# Minibinder design against the acyl carrier protein of Chitinophaga ginsengisegetis

Target sequence: MGLDSVDLLVAIENYFGIQIPDTEAQEIFTVQNMVDVVAKHLHLSDDSMSDGEITDQFKTVQYAANFQTLIDKNNIKSKYEVYVIIMGITVAQTGVDYYDITPYKSFTSDLGID

Starting binder sequence: SPAADEEFLRLFFRLYRDSLREIYRNVGDGERRRALARVREIFEPILRPFEADRARRQGRAPPQ

Predicted complex (target, then binder):
Amino acid sequence: MGLDSVDLLVAIENYFGIQIPDTEAQEIFTVQNMVDVVAKHLHLSDDSMSDGEITDQFKTVQYAANFQTLIDKNNIKSKYEVYVIIMGITVAQTGVDYYDITPYKSFTSDLGID
Amino acid sequence: SPAADEEFLRLFFRLYRDSLREIYRNVGDGERRRALARVREIFEPILRPFEADRARRQGRAPPQ
């Protein structure tokens, strides 16, 4: 895990108001892993999400400043909402193209976030 | 030694992470971006050369 990965992790922690222990953070490789860890801390149901469903909904917000402002962080109801927020933070922090972000992508090897 | 380098990296990355957490806790929105950038500027020269050197010894491309 490099400097950019730590920046992203802490930005996500701050947004959601959580703190991810090192033992959990060591197991975060993909976007889905991050979503799962955050959802666990928020006590959300462990639901699967398809790439098609997430990508289509995210496209409707692609031109909005601060993707995370489209969801009420005090009333997050699903892992889909967690995913949208994580995608928005990742774009804002790193400049990765939002079209490149999918649940199976690795932050380091696929998205180039070290 | 390689073992000492890995321990150093682990300790300093943890210190970096803790420093960022403190910034988010203690620094208001108007100054937070600047404070985060200063912490990055302090830690980057310390950590990036070790990451590059470790990657070279392990036959991997250096981190960017």
């Amino acid at each position: 895990m490099g400097l950019d990965s730590v920046d992203l992790l802490v930005a996500i922690e701050n947004y959601f108001g959580i703190q991810i222990p090192d033992t959990e953070a060591q197991e975060i490789f993909t976007v889905q892993n991050m979503v799962d860890v955050v959802a666990k801390h928020l006590h959300l149901s462990d639901d699967s999400m398809s790439d098609g469903e997430i990508t289509d909904q995210f496209k409707t917000v692609q031109y909005a400043a601060n993707f995370q402002t489209l969801i009420d962080k005090n009333n997050i109801k699903s892992k889909y909402e967690v995913y949208v927020i994580i995608m928005g933070i990742t774009v804002a922090q790193t400049g990765v193209d939002y079209y490149d972000i999918t649940p199976y992508k690795s932050f380091t090897s696929d998205l180039g976030i070290d | 030694s390689p073992a000492a380098d890995e321990e150093f990296l682990r300790l300093f990355f943890r210190l970096y992470r803790d420093s960022l957490r403190e910034i988010y806790r203690n620094v208001g929105d108007g100054e937070r971006r600047r404070a985060l950038a200063r912490v990055r500027e302090i830690f980057e020269p310390i950590l990036r050369p070790f990451e590059a050197d470790r990657a070279r010894r392990q036959g991997r491309a250096p981190p960017q």

Every structure and binding outcome here was computed, and none was measured.

## The arginines of binder helix 1

Step 1. The predicted outcome of R17->M + L20->I + R21->M was a large loss of binding relative to the starting design. Binder R17 had formed a salt bridge with target D22, binder R21 had paired with target E13, and binder L20 had rested against target V6, D7 and V10. The variant could not be placed reliably. Methionine cannot replace those charge pairs, a plausible cause, though the isoleucine may have contributed.

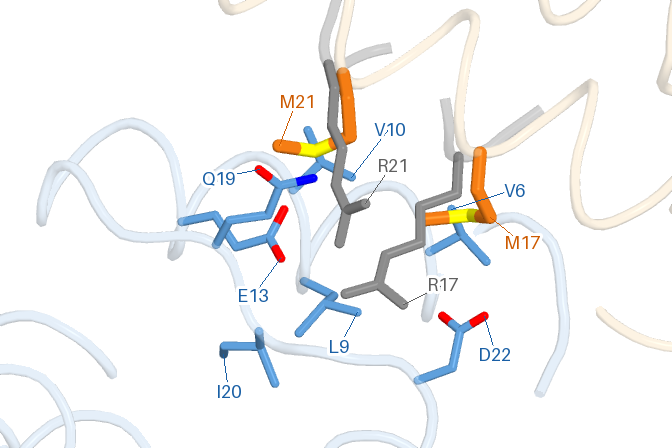
R17->M and R21->M overlaid on the earlier pose, with old side chains gray, new ones orange and target residues, including V6, E13 and D22, blue. Throughout, dashed lines are the polar contacts of just the one model drawn; the text counts only contacts that most of the models share.

Step 2. R21->F + R32->L + R40->I was evaluated for its effect on binding, and the computed call was strongly unfavorable. Binder R21 had paired with target E13, and binder R40 with target D4 and D7, while binder R32 had no lasting contact. No dependable complex emerged. Hydrophobic replacements would leave those acidic groups without partners.

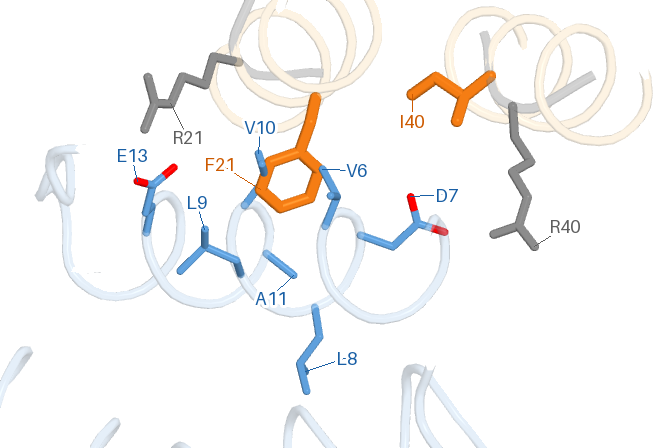
R21->F and R40->I overlaid on the earlier pose, near target D7, V10 and E13.

Step 3. My read on the prediction for R17->S + R21->F was a large loss in affinity, and the binding geometry became uncertain. Phenylalanine might still cover target V10, but its ring could reproduce neither binder R21's salt bridge to target E13 nor its hydrogen bond to the target I20 backbone. Serine also removed the charge facing target D22.

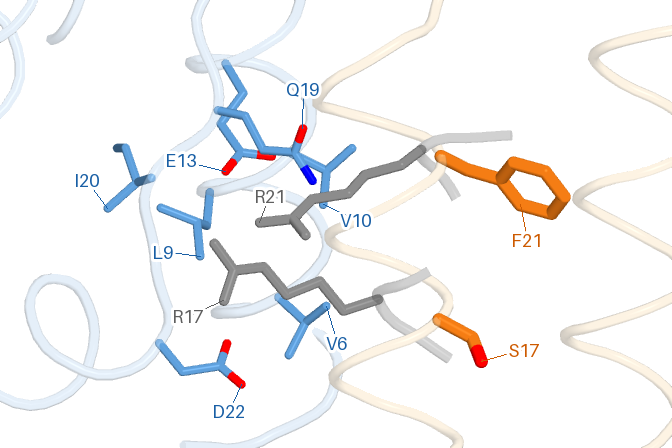
R17->S and R21->F overlaid on the earlier pose, near target V10, E13, I20 and D22.

## Around target D7

Step 4. With Y16->F + R25->Y included, the binder was expected to fall far short of the running best. Binder F16 still met target L3 and V6, but the tyrosine's hydrogen bond to target D7 was gone. The pose shifted, and binder R40 lost its packing against target L3. Binder position 25 made no regular contact in either form, making the missing hydroxyl the likelier cause.

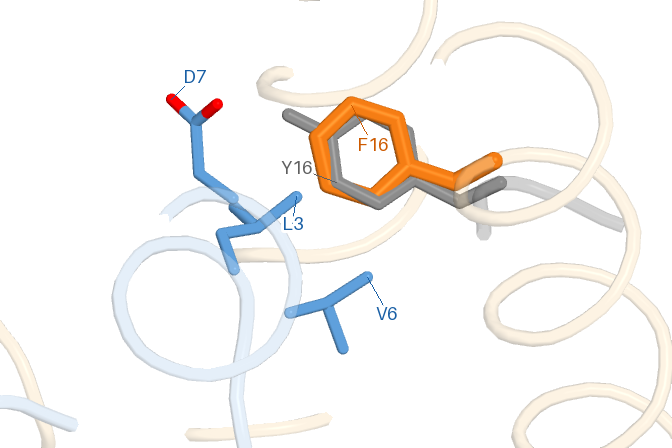
Y16->F beside target L3, V6 and D7.

Step 5. With the running best as the baseline, L20->I + R40->I + L47->I sharply lowered predicted affinity and left the binder's placement unresolved. Binder L20 had covered target V6, D7 and V10, whereas binder L47 had only grazed target L3. Losing binder R40's salt bridges to target D4 and D7 probably mattered, and beta-branched isoleucines also suit helices less well than the residues they replaced.

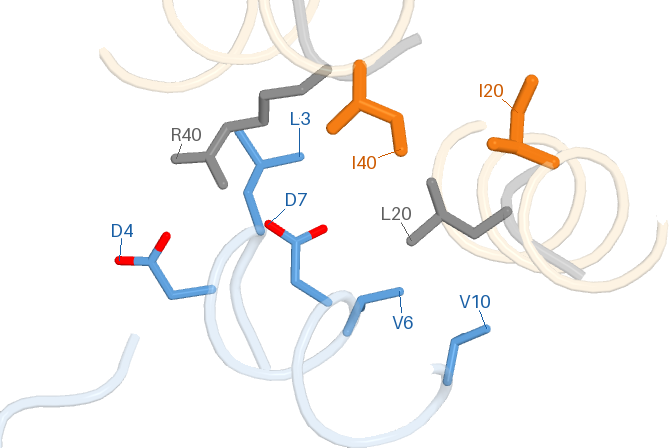
L20->I and R40->I overlaid on the earlier pose, near target L3, D4, D7 and V10.

## From target V10 to D22

Step 6. R17->N + R21->Q + E44->D rendered the modelled binder far less sticky toward the target, with no trustworthy bound arrangement. The shorter, neutral amides were unlikely to replace the arginines' salt bridges to target D22 and E13, suggesting that polarity alone was insufficient. Shortening binder E44 may also have disturbed its contact with target L3.

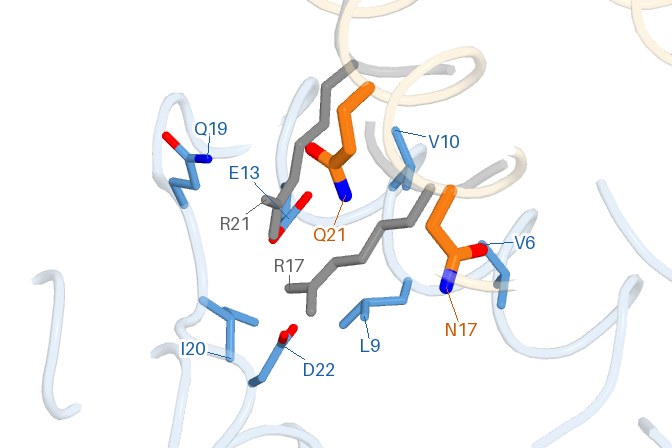
R17->N and R21->Q overlaid on the earlier pose, near target E13, Q19, I20 and D22.

Step 7. The computed outcome of R17->I + Y24->D was a large loss of binding. Binder Y24 had lain across target V10, A11 and N14, and binder R17 had reached target V6 and D22. The new contacts could not be established. Together, the mutations removed a broad ring and made the binder more negative opposite an acidic surface, both plausible penalties.

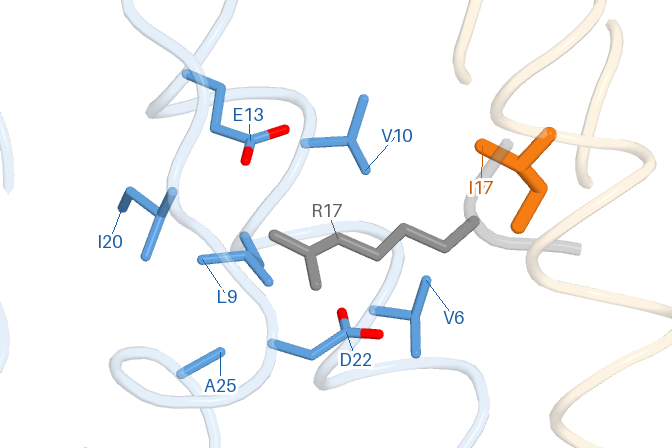
R17->I overlaid on the earlier pose, near target V6, V10 and D22.

Step 8. R17->E + R21->N was evaluated next, and the predicted effect on binding was strongly unfavorable. The variant found no convincing position on the target. In the earlier geometry, binder E17 would face target D22, turning attraction into likely repulsion, and binder N21 would offer target E13 no countercharge. The starting design remained the running best.

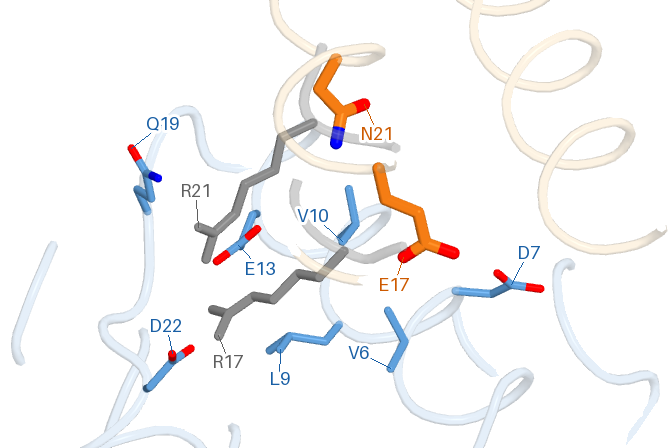
R17->E and R21->N overlaid on the earlier pose, near target V10, E13 and D22.

## The target's N-terminus and the interface margins

Step 9. My read on L11->D + P45->R was a gain in predicted affinity. Neither binder position consistently touched the target before or after, but binder F13 gained contact with target M1, and binder L47 settled against target L3. Removing a proline may have regularized helix 2, while aspartate replaced a hydrophobic residue outside the interface. Their effects were not separated, and both were carried into the new running best.

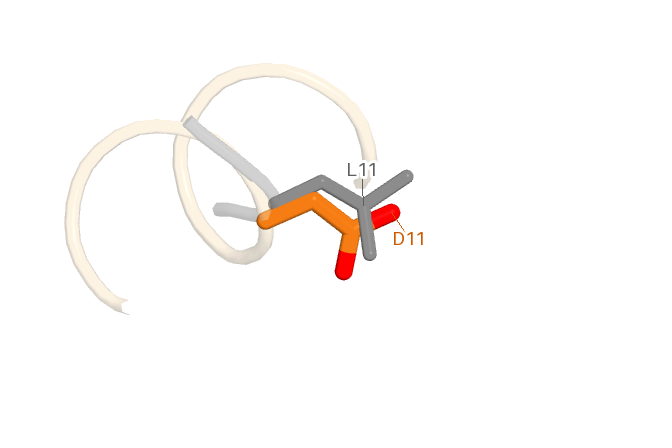
L11->D, with no target residue close enough to be drawn.

Step 10. With F13->M + Y16->F included, the binder was predicted to underperform the running best by a wide margin. Binder M13 kept target G2 and L3 but exchanged target M1 for V6. As in step 4, binder F16 lacked the hydrogen bond to target D7, and binder R40 came away from target L3. That repetition pointed to the hydroxyl without isolating it. A new contact between binder R17 and target V10 evidently did not compensate.

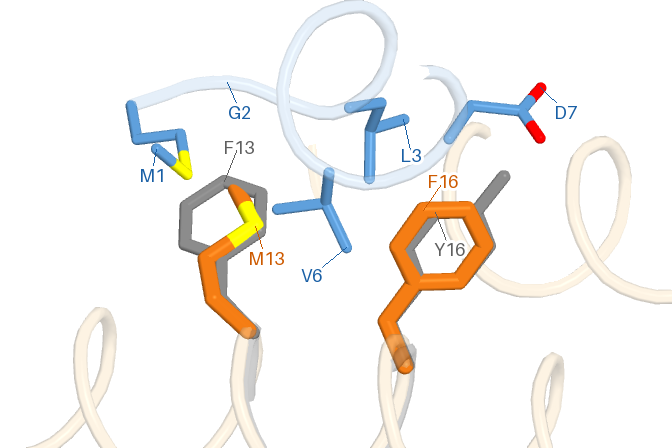
F13->M and Y16->F beside target M1, G2, L3, V6 and D7.

Step 11. Against the running best, R21->G + Y24->F + E44->Y greatly lowered computed affinity, and no reliable pose remained. Glycine removed the side chain that had engaged target V10, E13, Q19 and I20, and could also have loosened helix 1. That seemed more disruptive than trimming the hydroxyl from binder Y24, although the bulky binder Y44 might have crowded target L3.

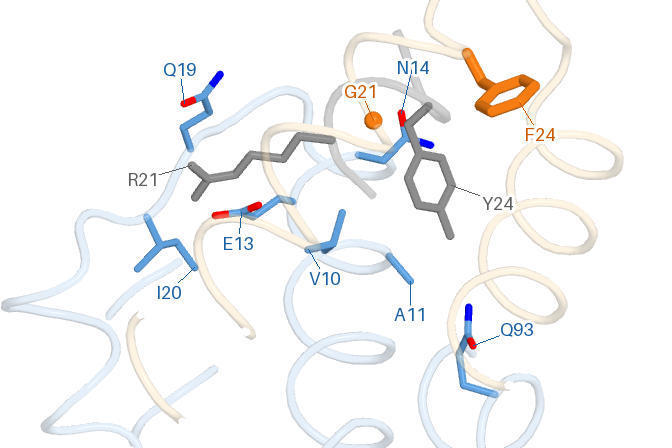
R21->G and Y24->F overlaid on the earlier pose, near target V10, E13, N14 and I20.

Step 12. V27->F + D29->G + R38->E made the binder stickier toward the target in the prediction. Binder positions 27 and 29 lay in the loop and position 38 in helix 2, and none held a persistent target contact in either form. The contacts therefore did not explain the gain, though glycine may have eased the turn between the helices. All three mutations joined the running best.

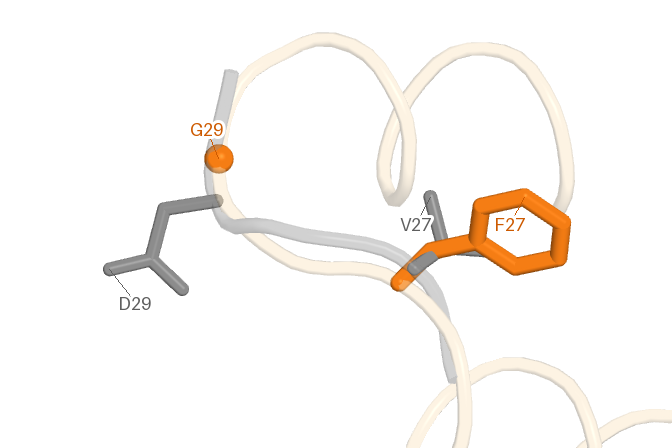
V27->F and D29->G, with no target residue close enough to be drawn.

## Around target L3 and V6

Step 13. The modelled outcome of R32->N + R40->S was a large loss of binding, with the complex poorly defined. Binder R32 had merely brushed target N14, whereas binder R40 had leaned on target L3 and paired with target D4 and D7. Serine has neither the reach nor the charge for that role, so it was the stronger suspect.

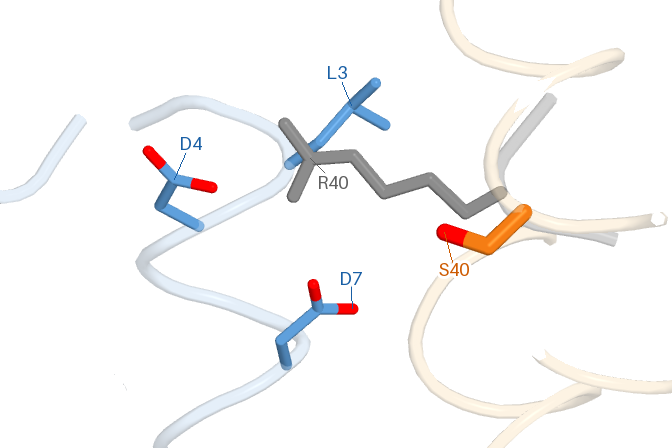
R40->S overlaid on the earlier pose, near target L3, D4 and D7.

Step 14. F13->I + Y24->R was evaluated, and the call on predicted binding was strongly unfavorable. Binder F13 had by then spanned target M1, G2, L3 and V6, but isoleucine reached only V6. Binder R24 kept the tyrosine's contacts with target V10 and N14 and added target A11. Reduced coverage of the target's N-terminus was the more visible explanation, though arginine may also have fitted less well than a ring.

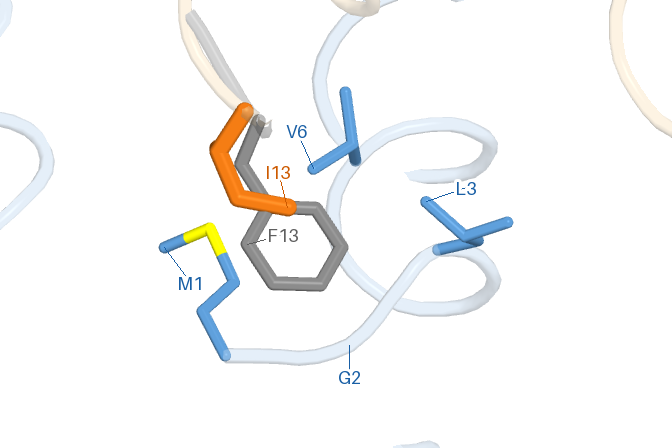
F13->I beside target M1, G2, L3 and V6.

Step 15. My read on F13->V + R21->Q + R40->F was a steep drop in expected affinity. The variant's position was too uncertain to assign contacts. Valine offered less surface to target M1, G2 and L3, while the other mutations removed the charges facing target E13, D4 and D7. Any of these could have contributed.

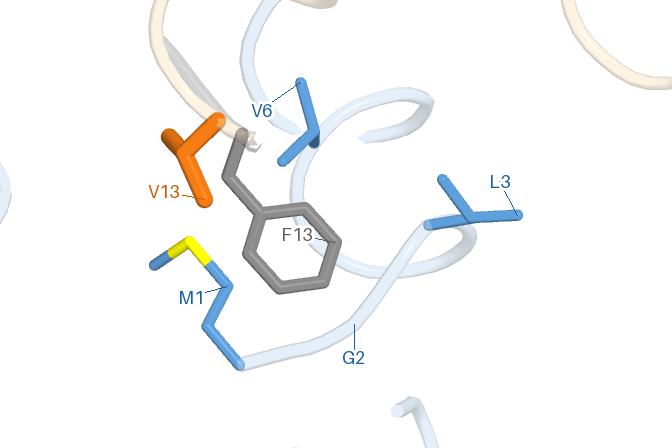
F13->V overlaid on the earlier pose, near target M1, G2, L3 and V6.

Step 16. With R17->T + E44->I included, the binder was predicted to trail far behind the running best. Binder T17 still touched target V6, and binder I44 still touched target L3, but the salt bridge to target D22 disappeared. This supported a need for positive charge at binder position 17, although either beta-branched replacement could also have strained its helix.

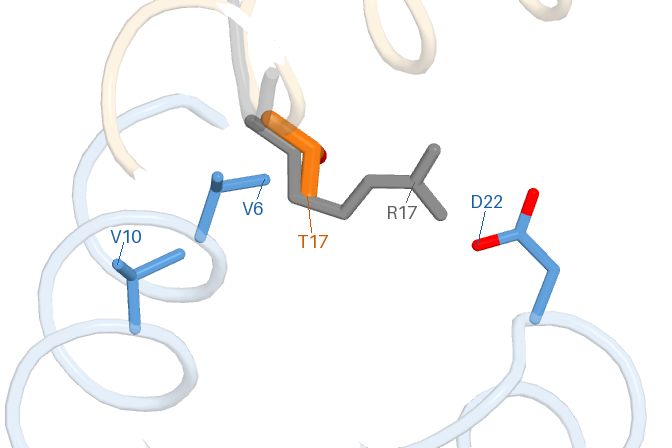
R17->T beside target V6, V10 and D22.

Step 17. Relative to the running best, L20->S + R40->N lowered predicted affinity severely and yielded no credible docking arrangement. Serine would leave target V6 and V10 without the hydrophobic cover of binder L20, and asparagine could not reproduce binder R40's salt bridges to target D4 and D7. Neither mutation was kept.

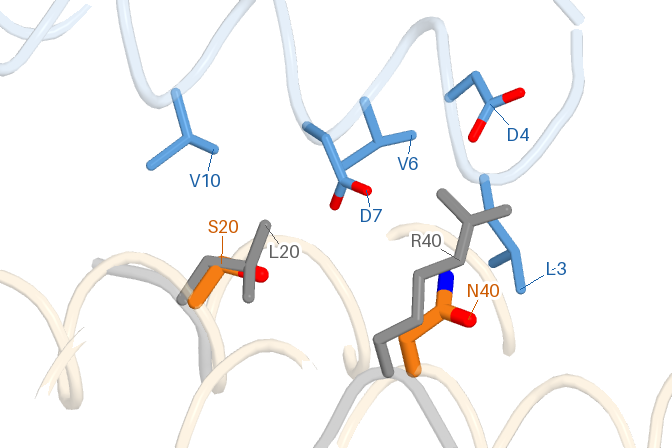
L20->S and R40->N beside target L3, D4, V6, D7 and V10.

## The interface as a whole

The overall best design came from step 12 and carried L11->D + V27->F + D29->G + R38->E + P45->R. It was predicted to bind far better than the starting design, with a confidently modelled interface.

Final binder sequence: SPAADEEFLRDFFRLYRDSLREIYRNFGGGERRRALAEVREIFERILRPFEADRARRQGRAPPQ

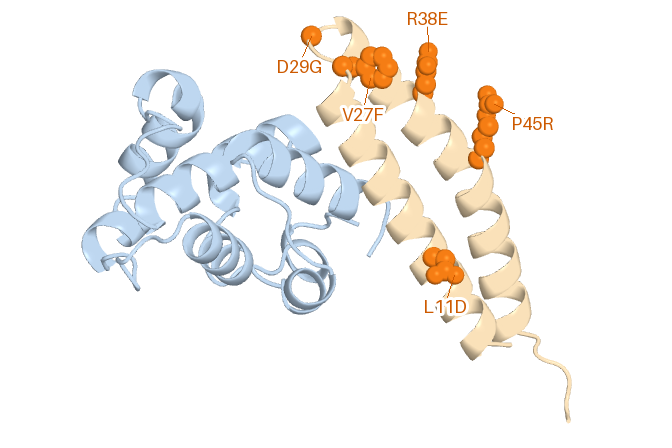
The final complex, with the target pale blue, the binder pale orange and side chains that differ from the start as orange spheres.

The predictions favored hydrophobic cover over target L3, V6 and V10. On the binder, this meant an aromatic F13 over the target's N-terminus, leucine at position 20, and Y16 with its hydroxyl available to target D7. The broad ring of binder Y24 covered target V10 and N14, while binder E44 and L47 bordered target L3.

Around that patch, they favored long, positive side chains: binder R17 for target D22, binder R21 for target E13 and the I20 backbone, and binder R40 for target D4 and D7. Because mutations always came in groups, these individual roles remained inferences.

The predicted gains came from mutations outside the contact surface, in the loop and on both helices. The changes to avoid, on this evidence, were neutralizing or reversing the charge of binder R17, R21 or R40, removing the hydroxyl of binder Y16, and trading the ring of binder F13 for an aliphatic side chain.